The starting design is a 118-residue nanobody set against a bacterial histidine triad (HIT) family protein. Every structure and binding outcome here is computed, not measured.

Target sequence: MSAESTPTSQADCLFCRIVAGEIPATIVHETPNTTAFRDIDPQAPTHVLVVPKRHVPTLAELADVSPEELAEVVRAAGEVARMEGLERGYRAVYNTGPDAQQSVFHAHVHVVGGRPMTWPPG

Starting nanobody: EVQLVESGGGVVQPGGSLRLSCAASGFTVESGLMAWYRQAAGIERELIASIDKYDTTQYVDSVKGRFTISRDNSENTMYLQMNSLRAEDTGLYYCARITWSGSAHIYWGQGTLVTVSS

The predicted pose of the binder on its target:
Amino acid sequence: MSAESTPTSQADCLFCRIVAGEIPATIVHETPNTTAFRDIDPQAPTHVLVVPKRHVPTLAELADVSPEELAEVVRAAGEVARMEGLERGYRAVYNTGPDAQQSVFHAHVHVVGGRPMTWPPG
Amino acid sequence: EVQLVESGGGVVQPGGSLRLSCAASGFTVESGLMAWYRQAAGIERELIASIDKYDTTQYVDSVKGRFTISRDNSENTMYLQMNSLRAEDTGLYYCARITWSGSAHIYWGQGTLVTVSS
Repeated sequence: MSAESTPTSQADCLFCRIVAGEIPATIVHETPNTTAFRDIDPQAPTHVLVVPKRHVPTLAELADVSPEELAEVVRAAGEVARMEGLERGYRAVYNTGPDAQQSVFHAHVHVVGGRPMTWPPG
Repeated sequence: EVQLVESGGGVVQPGGSLRLSCAASGFTVESGLMAWYRQAAGIERELIASIDKYDTTQYVDSVKGRFTISRDNSENTMYLQMNSLRAEDTGLYYCARITWSGSAHIYWGQGTLVTVSS
């Protein structure tokens, strides 16, 4: 029952509810298995979250469940960067766990850009 | 503490207008994502309008052109102007604040009742 019974949404997950249209977000890009929307507290001139429609807690878990959906997330992040005019580059970040400040346990990639990014990364 | 207090509900005839208010405390209305939801009897709450910190507004199709969401930062209050009201607009109207601080959270008001009847 493992693959067919894997949950694809979770009722009290903020990002699942955004994907379902239950919670508002400014959607900037959508693909069959991903949704991209603006962060409500942006940390850069461009700050977009690219999320799989499937509920999994981390990008690493998404890779285990569906390498194809992982690739779709990565491509969508690149397309968002192109649409936002980030020709000089951008940073794509996914946070895993409390040391990385993960606050929503639905996999998501932060696409940040529109300014020079700093080093070190954190 | 975050508090949201709705007001302005009442009984109106079809075609009438109401303005709902959502007075906020514990945060500023311009700082994040605010929304109006409604709940008809026996149905789950539904999102009807939202406004983000950039003043981008969104509406469900059933209220587009009739309802307008806005905010007044000096009064720390969000509004919903409802025009051309219909019987199907009857329900409890809730304002909401959506945050991602530490964990995903929705703060709800207590709701204000709107009844559209002849």

Residues are numbered sequentially along each chain, without an antibody scheme. The binder's L33, L47, S50 and I98 gather around a loop proline, target P24, and its I106 rests on target I23. Binder Y37 and Q58 hydrogen-bond to the backbone of target E22 and A25 respectively, and binder D52 bonds to target T26.

In CDR2, K53 forms a salt bridge with target D41, and Y54 lies against target P42. In CDR3, A104 meets target L14, while W100 nestles among target L14, F15, I18, F37, D39, I40 and L49.

Each step makes one or more swaps in the template, the best binder so far. Swaps carry forward only when the step improves on it.

## Step 1: Y54F

Problem: Does Y54F, in CDR2, compromise binding?

Solution: No, predicted binding strengthens, and this becomes the template. Both rings lie against target P42, so the gain may come from removing a polar hydroxyl beside a nonpolar proline.

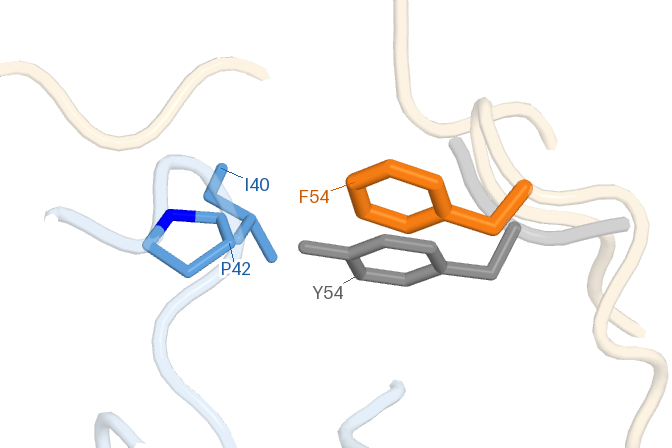
Y54F near target I40 and P42, with the old side chain gray, the new one orange and target residues blue. In every panel, a dashed line is a polar contact in that particular model; a bond that most other predictions lack is treated as absent in the text.

## Step 2: Q58D and W100I

Problem: Do Q58D in CDR2 and W100I in CDR3 weaken or strengthen the grip?

Solution: They weaken the predicted grip greatly, leaving no reliable placement on the target. Isoleucine probably cannot fill tryptophan's broad, mostly hydrophobic site, and aspartate may lose glutamine's bond to target A25. Either could be responsible.

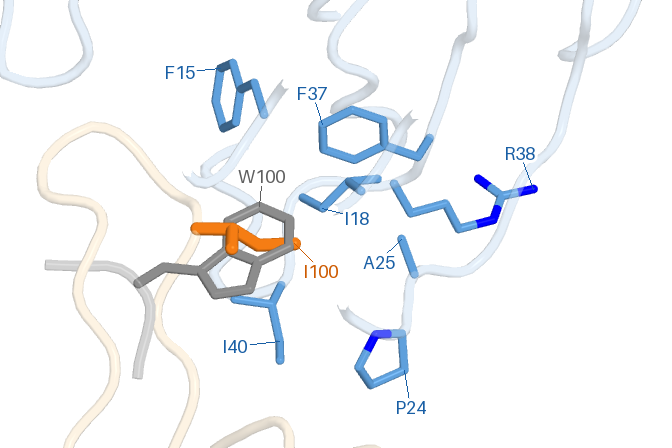
W100I among target F15, I18, P24, A25, F37, R38 and I40.

## Step 3: S50M

Problem: What would you expect from S50M, in CDR2?

Solution: Expect much weaker binding, with no convincing fit. Serine sits directly against target P24, and there is probably too little room for methionine's long side chain.

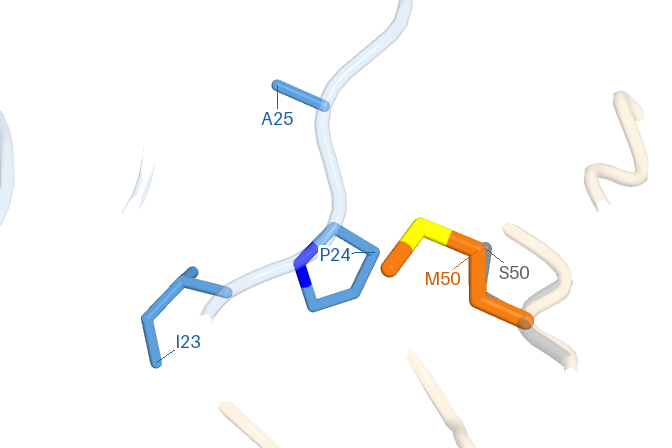
S50M laid onto the earlier pose, beside target I23, P24 and A25.

## Step 4: CDR2 and position 102

Problem: Tell me if F54D, T56I, Q58T and G102R compromise binding.

Solution: Yes, modelled binding is weaker. D54 gives up the contact with target P42, T58 loses the bond to target A25, and binder K53's salt bridge disappears. I56 and R102 make little or no contact. Binder S101 gains a hydrogen bond to target D39, and A104 shifts from target L14 to V104. An aspartate near acidic target D41 may be unwelcome, though it is not tested alone.

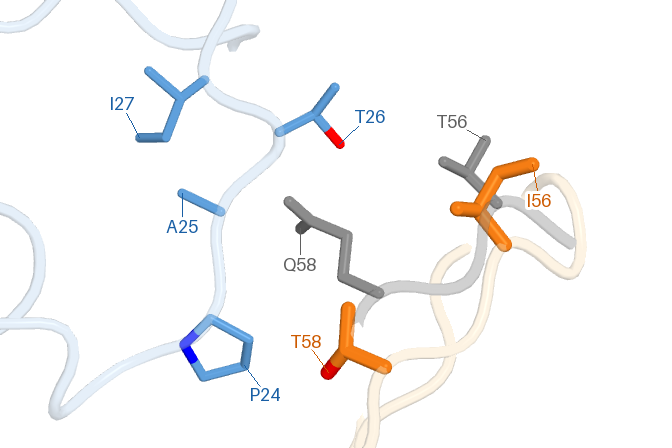
Q58T and T56I beside target P24, A25, T26 and I27.

## Step 5: G102S

Problem: Does G102S, in CDR3, loosen or tighten the hold?

Solution: Neither, the computed hold is essentially unchanged, and the template keeps glycine. G102 only grazes target S103 and V104, and serine finds no lasting contact, so little seems to be at stake.

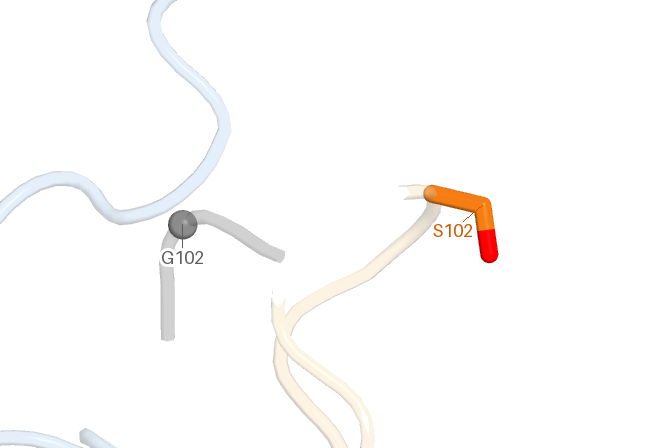
G102S with the old binder laid onto the new pose and no target residue close enough to draw.

## Step 6: Swaps in all three CDRs

Problem: What should happen with L33F, S50N, K53M and I106L?

Solution: Expect far weaker binding, without a dependable pose. Two neighbors of target P24, binder positions 33 and 50, grow larger, and methionine removes the charge that pairs with target D41. I106L also reshapes the side chain facing target I23. Crowding and the missing charge are both plausible causes.

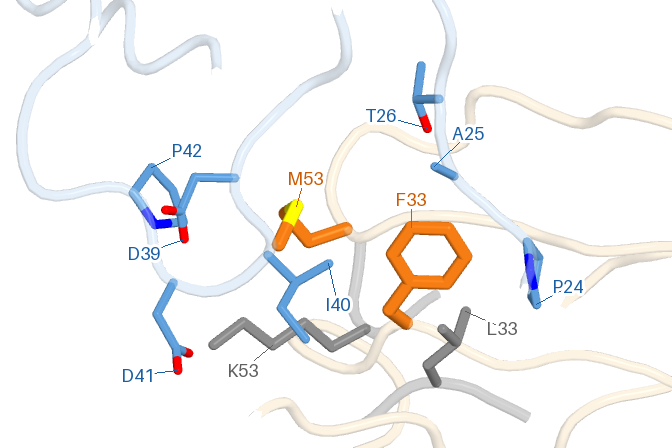
L33F and K53M with target P24, A25, T26 and D39 through P42.

## Step 7: L33F and I98L

Problem: Is binding compromised by L33F in CDR1 and I98L in CDR3?

Solution: Yes, severely in the prediction, which cannot place the binder with confidence. In the template, both residues touch target P24, and I98 also meets target I23. A bulky ring or a relocated branch may spoil that close fit.

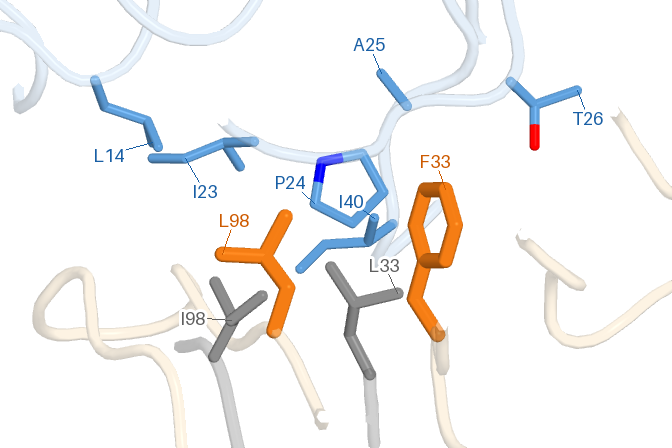
L33F and I98L with target L14, I23 through T26, and I40.

## Step 8: S50V and Q58M

Problem: Do the CDR2 swaps S50V and Q58M weaken or strengthen the grip?

Solution: They sharply weaken the modelled grip, and no clear pose emerges. Valine adds branched bulk beside target P24, while methionine cannot reproduce glutamine's hydrogen bond to target A25. Crowding would echo S50M, but the two effects are not separated.

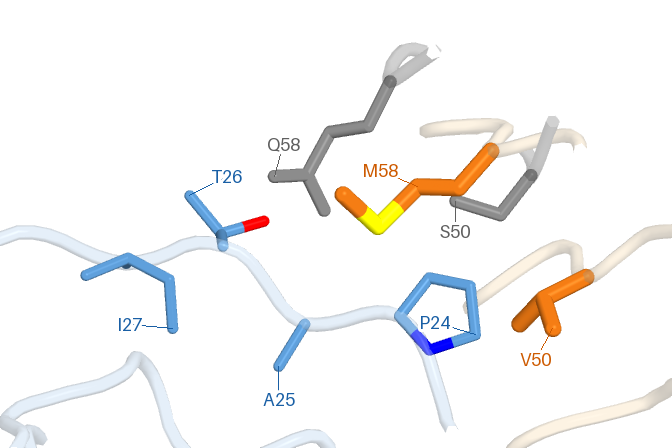
Q58M and S50V beside target P24, A25, T26 and I27.

## Step 9: CDR3 and position 53

Problem: What would you expect from K53H, W100I, G102I and A104M?

Solution: Expect much weaker binding and an uncertain placement. Histidine, mostly neutral, is a poorer partner than lysine for target D41. CDR3 loses its large ring and gains bulk near target L14 and S103. W100I is a suspect again, though again it has company.

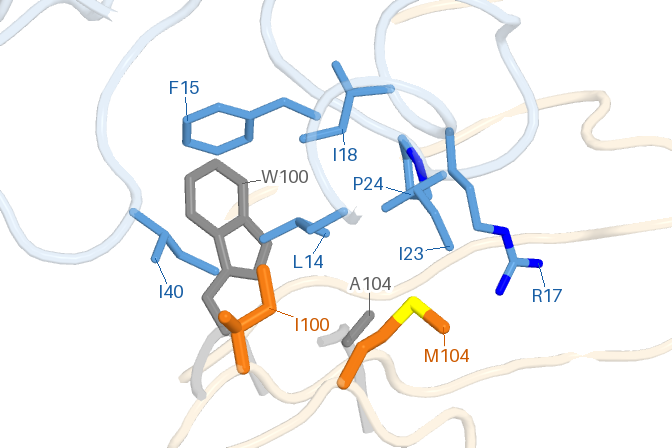
W100I and A104M with target L14, F15, R17, I18, I23, P24 and I40.

## Step 10: Positions 33, 50, 56 and 102

Problem: Tell me if L33D, S50G, T56G and G102A compromise binding.

Solution: Yes, predicted binding falls steeply, with no trustworthy pose. Binder T56 and G102 only skim the target, so suspicion falls on the swaps around target P24. L33D in particular puts a charge where leucine supplies nonpolar packing.

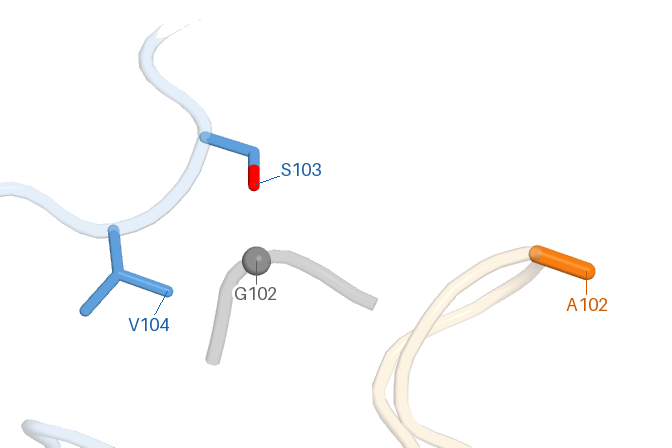
G102A laid onto the earlier pose, near target S103 and V104.

## Step 11: CDR3 and position 50

Problem: Do S50G, G102P, A104P and I106L loosen or tighten the hold?

Solution: Neither, the predicted hold is about the same, so the template stays. G50 eases off target P24, binder I98 loses it, and L106 leaves target I23. In exchange, P104 packs against target P7, L14 and S103, while binder A35, L47 and Q58 pick up packing along the target loop. P102 remains marginal. The changes seem to cancel, and glycine at position 50 is tolerated in this setting.

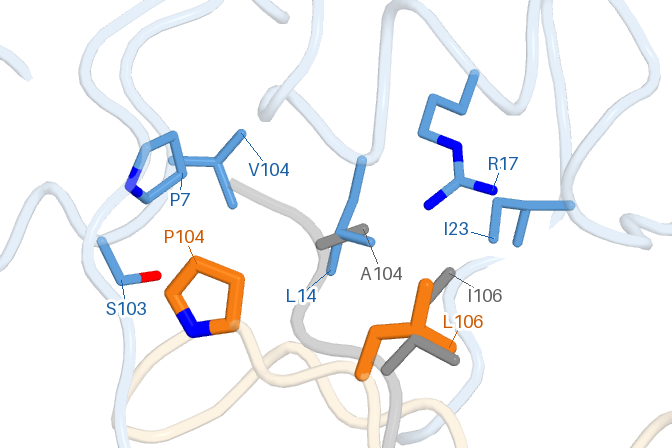
A104P and I106L with target P7, L14, R17, I23, S103 and V104, the old binder laid onto the new pose.

## Step 12: S50I and W100R

Problem: What is likely to follow from S50I and W100R?

Solution: Expect far weaker binding, with no settled fit. Isoleucine probably crowds target P24, and arginine brings a charge to the site lined by target L14, I18 and F37. Either might be enough.

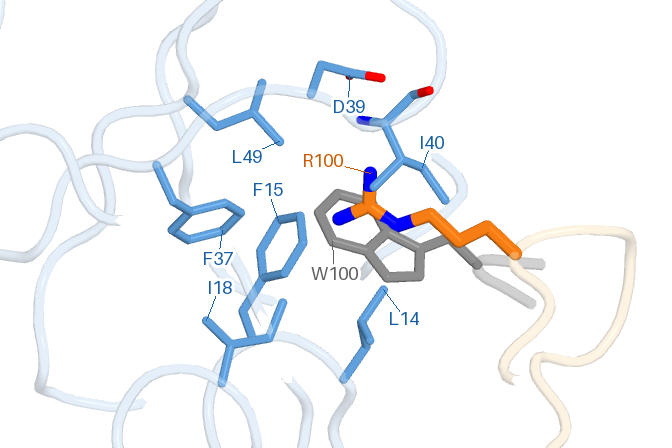
W100R laid onto the earlier pose, among target L14, F15, I18, F37, D39, I40 and L49.

## Step 13: F54N

Problem: Does F54N compromise binding?

Solution: Yes, computed binding is weaker. Asparagine does not keep the ring's contact with target P42, although binder S101 gains one with target D41. As with Y54F, the result suggests that a polar group is a liability here.

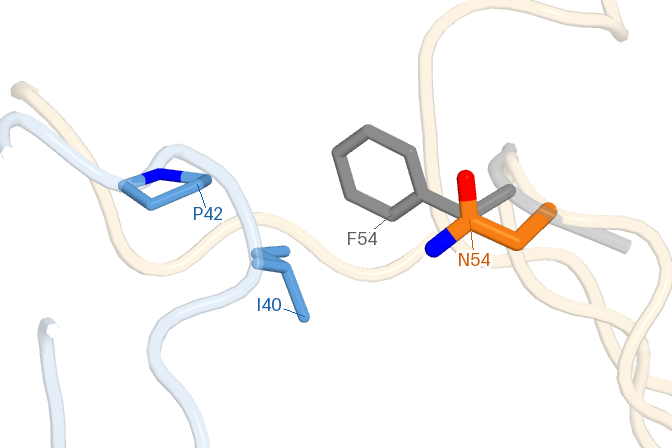
F54N near target I40 and P42.

## Step 14: Positions 31, 56, 58 and 103

Problem: Do S31N, T56I, Q58T and S103P weaken or strengthen the grip?

Solution: Neither, the modelled grip hardly moves, and none is kept. N31 stays clear of the target, I56 brushes target T26, and P103 just reaches target D12. T58 loses the hydrogen bond to target A25, which therefore looks dispensable. Step 4 shares T56I and Q58T, so its decline more likely involves F54D or G102R.

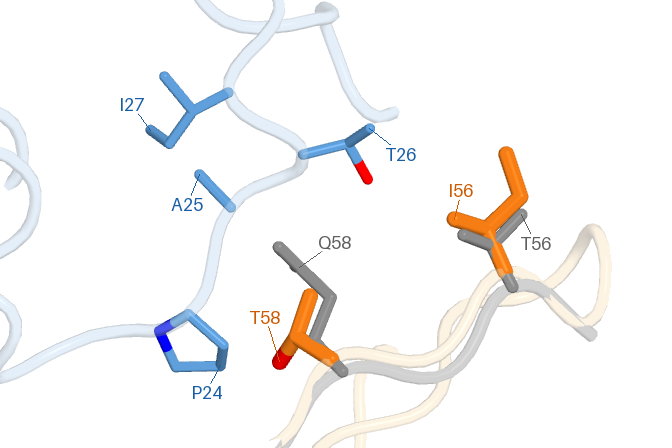
Q58T and T56I alongside target P24, A25, T26 and I27.

## Step 15: Positions 33, 54, 98 and 102

Problem: What would you expect from L33I, F54S, I98F and G102A?

Solution: Expect weaker binding. The pose is too uncertain to read new contacts from. Positions 33 and 98 both change shape beside target P24, and a polar serine replaces the ring on target P42. Any of these could contribute.

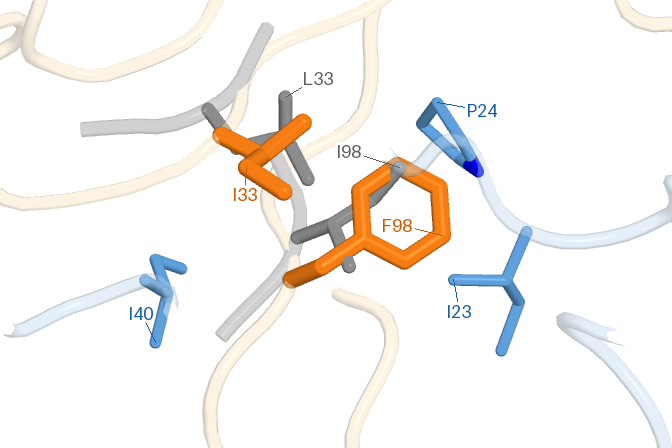
I98F and L33I with target I23, P24 and I40.

## Step 16: F54G

Problem: Tell me if F54G compromises binding.

Solution: No, predicted binding is about the same, and the template retains F54. Glycine loses the contact with target P42 just as asparagine does, so contacts alone do not explain the difference. Perhaps a polar side chain costs more here than an empty space, or glycine's flexibility compensates.

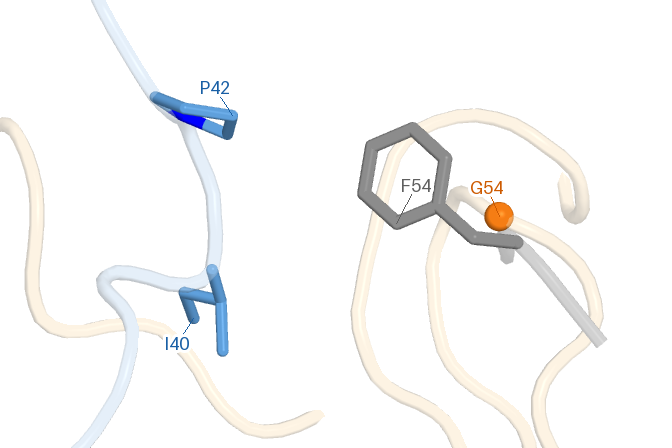
F54G near target I40 and P42.

## Step 17: D55G and G102Q

Problem: Do D55G in CDR2 and G102Q in CDR3 loosen or tighten the hold?

Solution: They tighten the predicted hold, and both enter the template. Position 55 has no stable contact before or after, and Q102 only grazes target S103. Next door, however, binder S101 gains a backbone hydrogen bond to target S103. CDR3 may settle more favorably, or shedding a negative charge may suit this acidic surface. Neither swap can take sole credit.

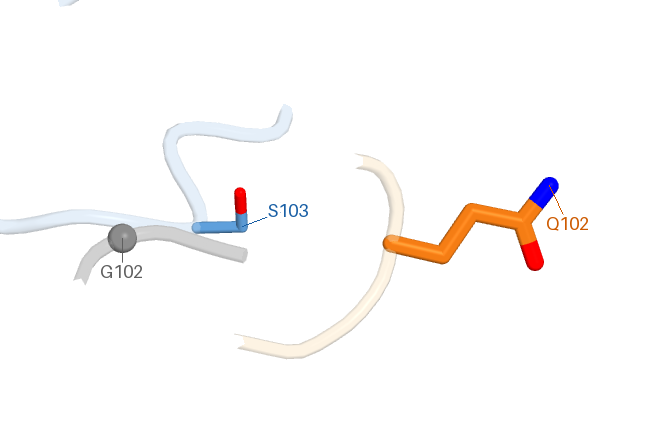
G102Q near target S103, with the old binder laid onto the new pose.

## Step 18: Positions 32, 56, 98 and 103

Problem: What should happen with G32S, T56I, I98V and S103P?

Solution: Expect stronger binding, and all four join the template. The smaller V98 still meets target I23 and P24, and P103 now rests on target D12. S32 makes no lasting contact, and I56 only brushes target T26.

The neighbors change too. Binder W100 gains packing with target A25 and a hydrogen bond to the backbone of target P24, while Q102 gains one to the backbone of target D12. W100 gives up target F15 and a backbone bond to target S103, and Q58 loses its bond to target A25. A trimmed side chain and a stiffening proline may reseat CDR3, but no swap is isolated.

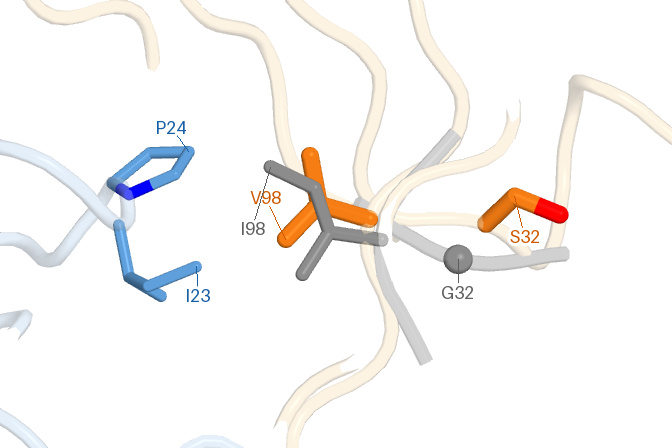
I98V and G32S with target I23 and P24, the old binder laid onto the new pose.

## Step 19: Positions 50 and 100 to 102

Problem: Is binding compromised by S50N, W100M, S101R and Q102L?

Solution: Yes, modelled binding is far weaker, with no credible pose. Methionine lacks tryptophan's flat face and ring NH, and leucine's side chain cannot replace Q102's bonds to the backbone of target D12 and L14. N50 adds bulk by target P24, and R101 adds charge near target L14. The damage may well be shared.

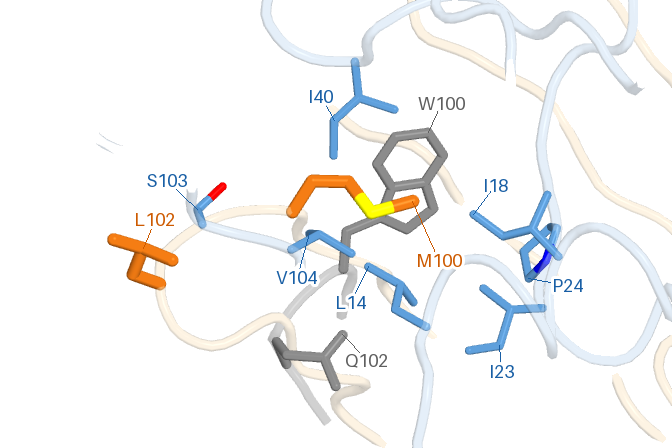
W100M and Q102L with target L14, I18, I23, P24, I40, S103 and V104.

## What this target wants

The best design is the template from step 18, carrying G32S, Y54F, D55G, T56I, I98V, G102Q and S103P. It is predicted to bind far better than the start, with a confidently modelled interface.

Final nanobody: EVQLVESGGGVVQPGGSLRLSCAASGFTVESSLMAWYRQAAGIERELIASIDKFGITQYVDSVKGRFTISRDNSENTMYLQMNSLRAEDTGLYYCARVTWSQPAHIYWGQGTLVTVSS

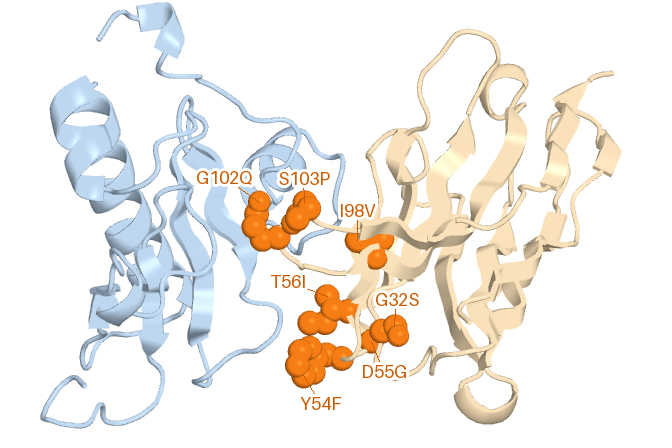
The final complex, with the target pale blue, the binder pale orange and side chains that differ from the start as orange spheres.

The predictions favor a close, uncrowded fit around target I23 and P24. That means aliphatic side chains at binder positions 33, 47, 98 and 106, and a very small one at 50. They also favor keeping W100 against target L14, I18, F37 and I40. Every variant without it fares far worse, although each carries other swaps too.

Around that core, the favored design uses K53 to pair with target D41, Y37 and Q102 to hydrogen-bond to the target backbone, and P103 to rest on target D12. At binder position 54, phenylalanine suits target P42, and glycine does about as well.

The predictions argue against enlarging position 50 or putting a polar side chain at 54. On the less direct evidence of combined swaps, they also discourage replacing W100, removing K53's charge, placing a charge at 33, or adding aromatic bulk at 33 or 98.